The target is bacterial uS8, an RNA-binding protein of the small ribosomal subunit.

Target sequence: MMVTDPISNMLIAIKNGAKAGKETVIIPHSNLKYAIASLLEREGYIKNVNKRGKKVKKFIACDIVYGTDKKTAKLTDLKRISKPSCRVYCPVGEIRNVRNGFGLAVFSTPKGLLTDREARAQKVGGELMFKIW

The binder is a nanobody with three binding loops, CDR1 to CDR3, numbered sequentially along its chain.

Starting sequence: QVQLVESGGGLAKPGGSLRLSCVATGTIFSSNNVGWYRQAPGKDRELVAEIAVSGRTRYADSVKGRFTISRDDAKNAVYLQMSDLKSEDTAVYYCNIQSYDASGFTDDDYDYWGQGTRVTVSS

Predicted starting complex, target first:
């Protein structure tokens, strides 16, 4: 019985915020979501990632990155790939670029959450979590 | 299995400096948000500093401008450079990894802690 997909919920919130032109998106906190947000900040899709709230009700605030026109988000789309109902694993030899290198994929590997480029450089395969472009 | 080993604690005089180190096995700091916490006698454990996967840092107000957190991914280590030490910095310092189930099918938190290293600041 499949109930929730916290990564999918987070990705949808970011995607919808970017489409709506929001400055900031607020996401319920978990260590996983904070790690993903931090990775997306490192890669330049979001910025000013920070924790807010009290120990019982914590949140992650993320600012959407927009292009030079200040209206078009750098983020075009996000797609959740591996789901509870259908897990997707890639050996390192099958990892491919996203959008000819314009985007990236995030893998869950024995070496942690890695981008497609990092996973290839470190010669590890893993579970394909999501793509972003 | 995750193990964290802190080192670098000891006795310091007010105004002095110490550098704490934490080395991990069974996990990789570079993929996790990592922090330093401290616990003084009779008090709750409190955040001192945190460094995110992005490199973004966060500090408790009481240590801003005096302490610096950093990471060295090649050594799988995180550091806390402590300067201008005060008596109120006396505590056991713990390093922490904010780990998770990377599948994303749950959002349960899995925090791991080291054994601690004692810092004593006295004249």
């Amino acid at each position: 019985m499949m109930v929730t997909d916290p990564i999918s919920n987070m990705l949808i919130a970011i995607k919808n915020g970017a489409k709506a032109g929001k400055e900031t998106v607020i996401i319920p906190h978990s260590n996983l979501k904070y790690a993903i947000a931090s990775l997306l900040e490192r890669e330049g899709y979001i910025k000013n990632v920070n924790k807010r709230g009290k120990k019982v009700k914590k949140f992650i605030a993320c600012d959407i990155v927009y292009g030079t026109d200040k209206k078009t988000a750098k983020l075009t789309d996000l797609k959740r790939i591996s789901k509870p109902s259908c897990r997707v694993y890639c050996p390192v030899g099958e990892i491919r670029n996203v959008r000819n290198g314009f985007g990236l994929a995030v893998f869950s590997t024995p070496k942690g959450l890695l981008t497609d480029r990092e996973a290839r450089a470190q010669k590890v395969g893993g579970e394909l979590m999501f793509k972003i472009w | 299995q995750v193990q964290l080993v802190e080192s670098g604690g000891g006795l310091a005089k007010p105004g002095g400096s110490l550098r704490l180190s934490c080395v991990a096995t069974g996990t990789i700091f570079s993929s996790n948000n990592v922090g330093w916490y401290r616990q003084a006698p009779g008090k709750d454990r409190e955040l001192v500093a945190e460094i995110a996967v992005s490199g973004r840092t966060r500090y408790a107000d009481s240590v801003k401008g005096r302490f610096t957190i950093s990471r060295d991914d090649a050594k799988n280590a995180v550091y806390l450079q402590m300067s201008d030490l005060k008596s109120e910095d006396t505590a056991v310092y713990y390093c922490n990894i904010q780990s998770y189930d990377a599948s994303g099918f749950t959002d349960d938190d899995y925090d791991y802690w080291g054994q601690g290293t004692r810092v004593t600041v006295s004249s």

The site spans the target helix from Asn31 to Arg42, nearby Lys51, and the strands and loop around Lys111. Below, residues belong to the binder unless labelled as the target's. All structures and binding changes are computed, not measured.

## Trial 1

Q: What do Ile28 to Trp in CDR1 and Tyr100 to Met in CDR3 do?

A: The variant ranks far worse than the start, and the model cannot place it reliably. Ile28 lies against target Lys111, and Tyr100 against target Asn31, Leu32, Ala35 and Leu113. Added bulk or the missing aromatic ring could be responsible.

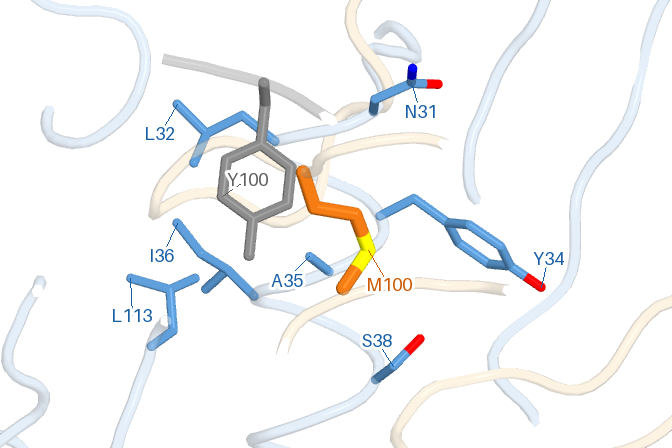
Tyr100 to Met, overlaid on the earlier pose near target Leu32 and Leu113, with the old side chain gray, the new orange and target residues blue. Dashes in these pictures mark polar contacts in a single prediction; the text follows the consensus of the predictions, so the two can differ.

## Trial 2

Q: What about Arg58 to Lys in CDR2 with Phe105 to Gly in CDR3?

A: Computed binding goes up, and both enter the working design. Arg58 sits near the similarly positive target Lys51, which Lys58 hardly reaches, perhaps easing repulsion. Gly105 gives up Phe105's packing against target Lys83, Pro84 and Arg87, while Ser103's backbone gains a hydrogen bond to target Arg87. Neither substitution can be credited separately.

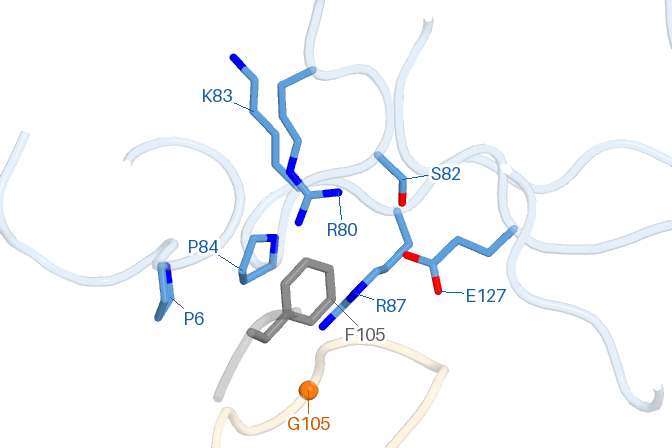
Phe105 to Gly near target Lys83, Pro84 and Arg87.

## Trial 3

Q: How does Ile28 to Leu fare?

A: It ranks better and is kept. Leu28 still rests on target Lys111, adds a backbone-to-backbone hydrogen bond with it, and reaches target Gln122. Thr27 gains hydrogen bonds to the backbone of target Pro110 and Lys111. Moving the side-chain branch outward may let CDR1 settle closer, although Ser31 and Tyr100 lose some contacts.

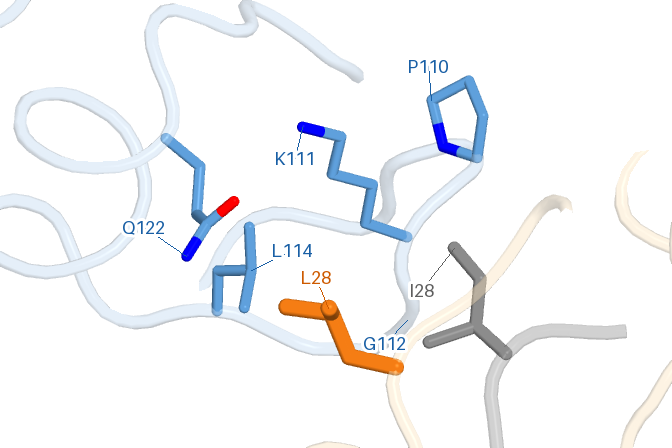
Ile28 to Leu near target Lys111 and Gln122.

## Trial 4

Q: What follows from Gln98 to Asn and Ser99 to Thr in CDR3?

A: A large predicted loss, with no dependable pose. Gln98 hydrogen-bonds to target Lys51, and Ser99's backbone to target Asn31. The shorter Asn may fall short, or the branched Thr may disturb the loop.

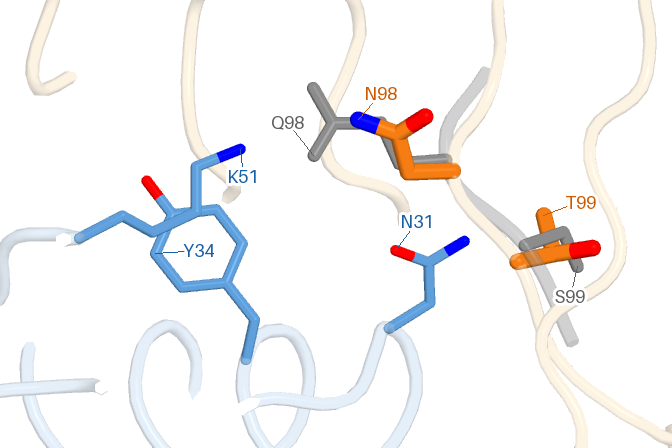
Gln98 to Asn and Ser99 to Thr near target Asn31, Tyr34 and Lys51.

## Trial 5

Q: What happens with Thr27 to Glu in CDR1 and Ala52 to Gln in CDR2?

A: Computed binding drops sharply. Gln52 hydrogen-bonds to target Ser38, which Ala only grazes, but the pose moves. Glu27 keeps none of Thr27's hold on target Pro110 and Lys111, and Leu28 loses its contacts too. One new bond apparently cannot repay that loss.

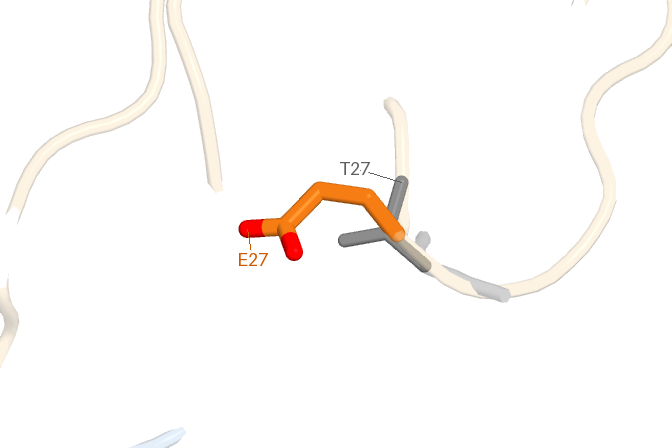
Thr27 to Glu, with the old binder overlaid on the new pose and no target residue near enough to draw.

## Trial 6

Q: How do Ser54 to Arg in CDR2 and Asp109 to Thr in CDR3 compare?

A: They rank far worse, leaving the pose uncertain. Ser54 hydrogen-bonds to target Glu41 beside target Arg42, where another Arg could bring crowding and repulsion. Asp109's hydrogen bond to the backbone of target Asn31 is also at stake.

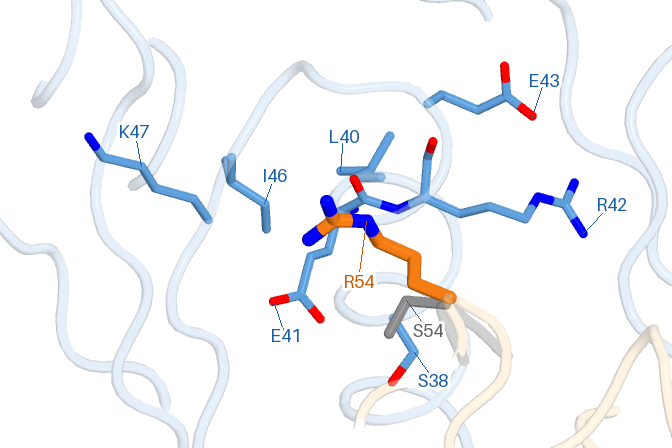
Ser54 to Arg, overlaid on the earlier pose near target Glu41 and Arg42.

## Trial 7

Q: What comes of Ala52 to Ser with Tyr110 to Glu in CDR3?

A: The pair is expected to reduce affinity greatly. Before and after, position 52 only brushes target Ser38 and position 110 target Asn31, so the contacts do not explain the result.

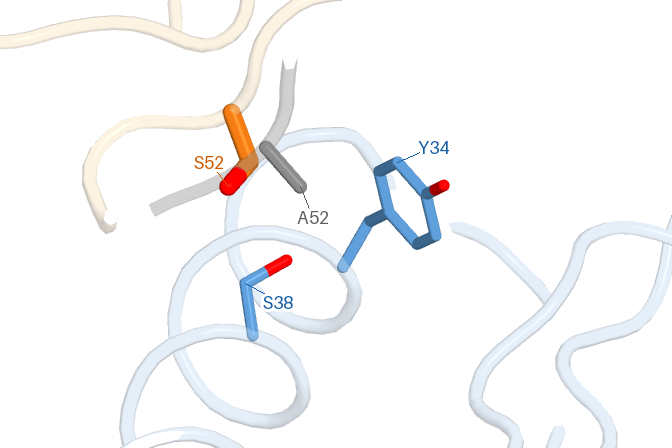
Ala52 to Ser near target Tyr34 and Ser38.

## Trial 8

Q: What is the effect of Val53 to Pro in CDR2 and Asp107 to Asn in CDR3?

A: The predicted loss is large. Pro53 lacks Val's packing against target Ser38 and Arg42. Neutral Asn107 keeps the hydrogen bond to target Ser30 but forfeits the salt bridge to target Lys33. The binder shifts, and Thr27 lets go of the target loop.

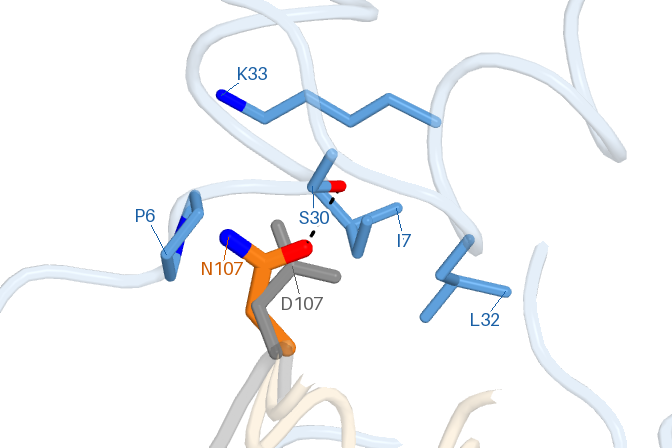
Asp107 to Asn near target Pro6, Ser30 and Lys33.

## Trial 9

Q: How does the design respond to Ser31 to Glu in CDR1 and Tyr100 to Ile?

A: It ranks far worse and has no reliable placement. Ser31 lies against target Gly112, where Glu may not fit. Tyr100 now rests on target Leu32 and hydrogen-bonds to target Ser108, a bond Ile's side chain cannot make.

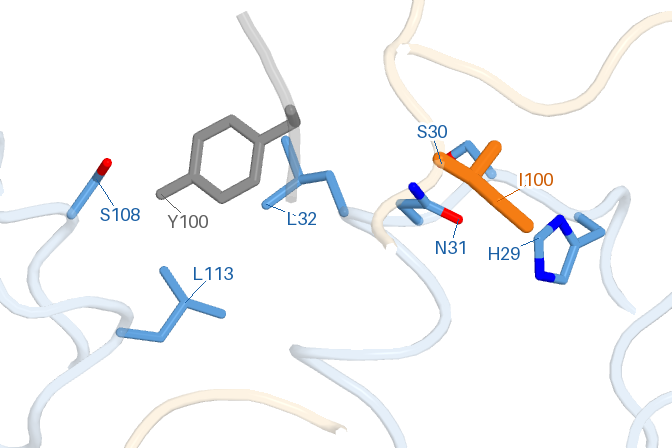
Tyr100 to Ile, overlaid on the earlier pose near target Leu32 and Ser108.

## Trial 10

Q: What about Ser31 to Leu with Asp107 to Trp?

A: Computed binding falls steeply, and the pose is again unresolved. Leu may crowd target Gly112, while Trp puts a large, uncharged ring where Asp107 pairs with target Lys33.

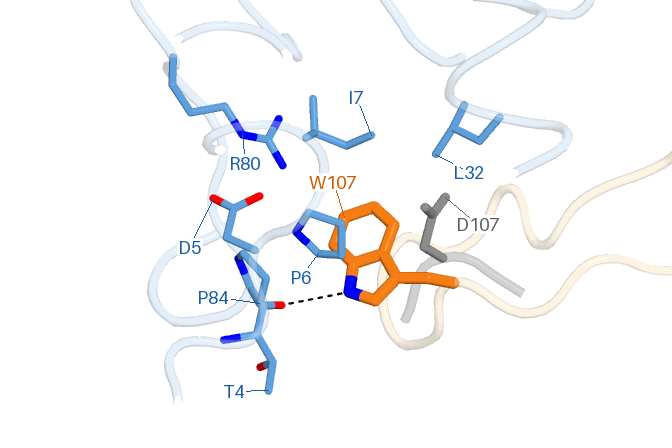
Asp107 to Trp near target Pro6, Ile7 and Leu32.

## Trial 11

Q: What do Ser31 to Ala and Val53 to Ile bring?

A: A predicted gain, and both join the working design. Ala31 stays against target Gly112, adds packing on target Leu114 and forms a backbone hydrogen bond with target Leu113. Ile53 extends Val's contacts with target Ser38 and Arg42 to target Ala35 and Leu39. Both nonpolar side chains seem to fit more snugly, though their shares are unknown.

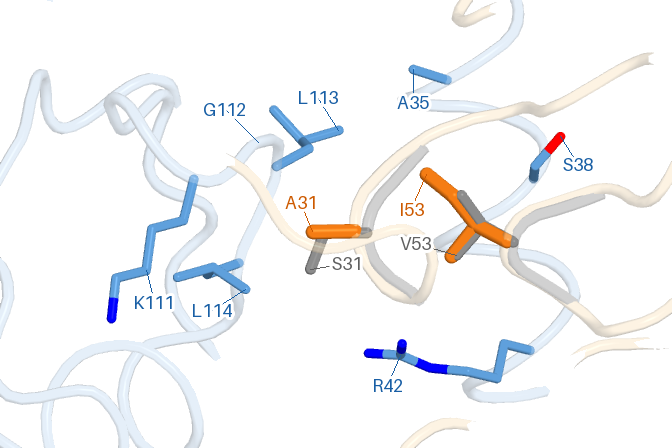
Ser31 to Ala and Val53 to Ile near target Ala35, Ser38, Arg42, Gly112 and Leu114.

## Trial 12

Q: What does Glu50 to Tyr in CDR2 do?

A: It is expected to reduce affinity substantially. Tyr50 still touches target Tyr34, but lacks Glu's hydrogen bond to it and salt bridge to target Lys51. Asp107 also loses its salt bridge. Packing alone seems a poor replacement for these polar contacts.

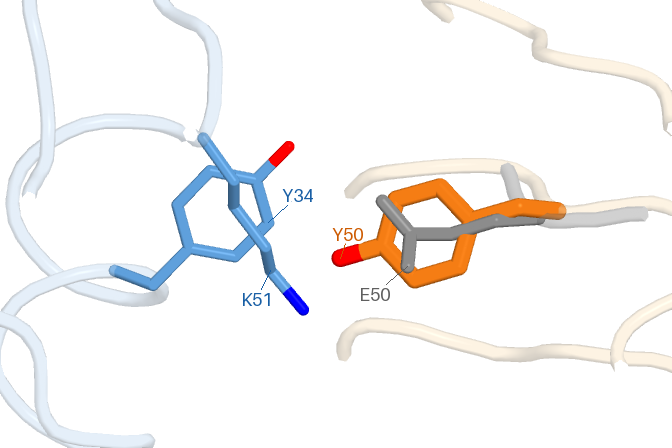
Glu50 to Tyr near target Tyr34 and Lys51.

## Trial 13

Q: And Glu50 to Arg with Ser54 to Gly?

A: This ranks worse. Arg50 retains a hydrogen bond to target Tyr34 but brings positive charge beside target Lys51. Gly54 loses the hydrogen bond to target Glu41. The retained bond may help explain why the decline is milder than with Tyr50.

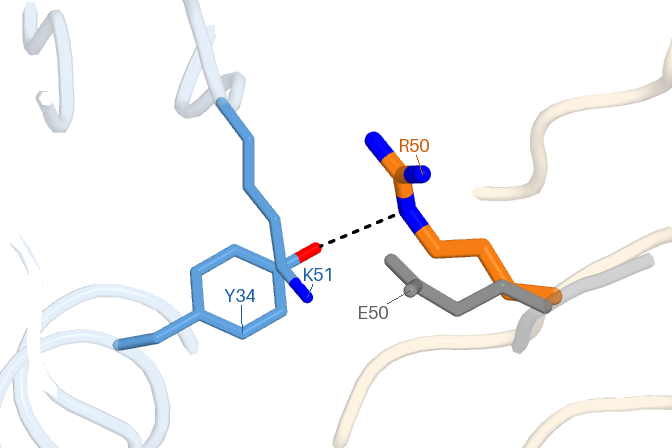
Glu50 to Arg near target Tyr34 and Lys51.

## Trial 14

Q: How do Ser54 to Thr and Gln98 to Asp fare?

A: Computed binding goes far down. Both keep their packing, but Thr54 misses the hydrogen bond to target Glu41 and Asp98 the one to target Lys51. Asp forms no salt bridge despite its charge, suggesting that reach matters.

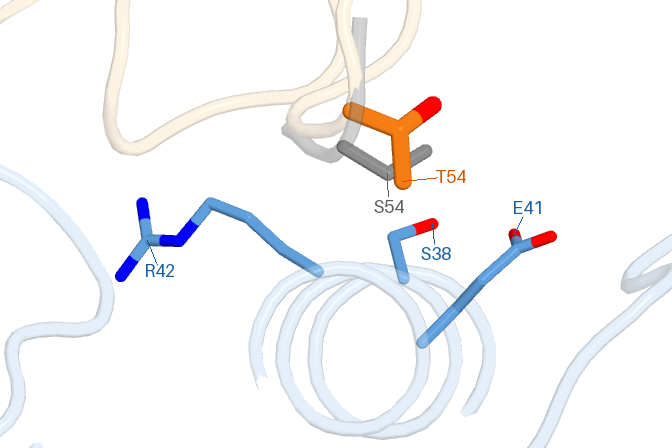
Ser54 to Thr near target Ser38, Glu41 and Arg42.

## Trial 15

Q: What results from Gln98 to Thr and Tyr100 to Phe?

A: Another large predicted loss. Thr98 touches target Asn31 but no longer bonds to target Lys51. Phe100 packs against target Leu32 and Leu113, but has no hydroxyl for target Ser108. Asn33 and Glu50 also lose hydrogen bonds to the target helix.

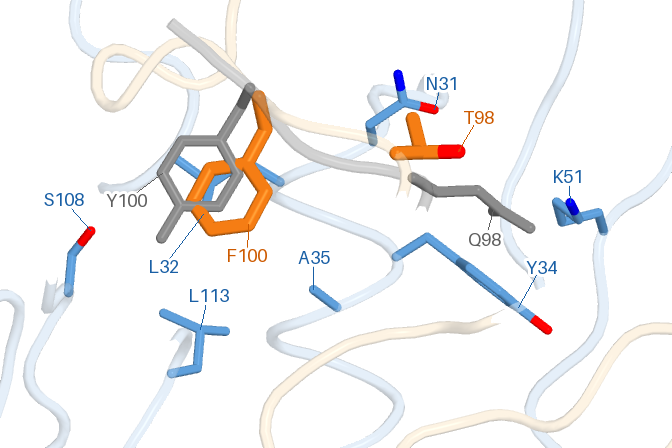
Gln98 to Thr and Tyr100 to Phe near target Asn31, Leu32, Lys51 and Ser108.

## Trial 16

Q: What happens with Leu28 to Gln and Glu50 to Tyr?

A: The variant ranks far worse, without a trustworthy pose. Polar Gln replaces the Leu resting on target Lys111 and Gln122. Since Tyr50 alone gives a large predicted loss, Gln28's part is unclear.

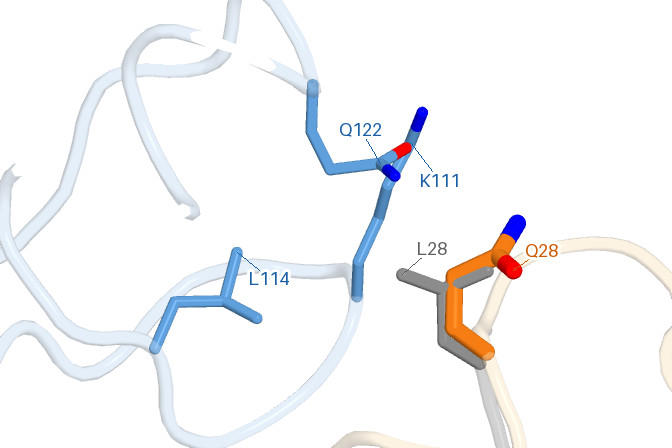
Leu28 to Gln, overlaid on the earlier pose near target Lys111 and Gln122.

## The final design

The best design comes from trial 11 and carries Leu28, Ala31, Ile53, Lys58 and Gly105. It ranks far better than the start, with a confidently predicted interface.

Final sequence: QVQLVESGGGLAKPGGSLRLSCVATGTLFSANNVGWYRQAPGKDRELVAEIAISGRTKYADSVKGRFTISRDDAKNAVYLQMSDLKSEDTAVYYCNIQSYDASGGTDDDYDYWGQGTRVTVSS

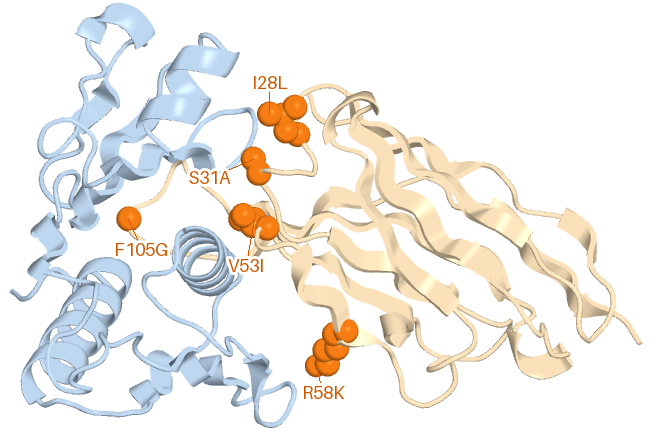
The final complex, with the target pale blue, the binder pale orange and substituted side chains as orange spheres.

## What the target wants

The predictions favor a CDR1 that hugs the target backbone from Lys111 to Leu113, using Thr27, Leu28 and a small residue at 31. Along the target helix, they favor nonpolar Ile53, Ser54 bonded to target Glu41, and Arg56 salt-bridged to the same residue.

Target Lys51 is best met by acidic Glu50, which also bonds to target Tyr34, and by the long, polar Gln98. In CDR3, Tyr100 offers a ring to target Leu32 and a hydroxyl to target Ser108, Asp107 pairs with target Lys33, and Ser99, Asp109 and Asp111 hydrogen-bond to target Asn31. Phe105's ring appears dispensable.

The predictions argue against bulk at 31, shorter side chains at 98, Arg close to target Lys51, and giving up the acids at 50 and 107. Most of these preferences are inferred from paired substitutions; only those at 28 and 50 have single-substitution support.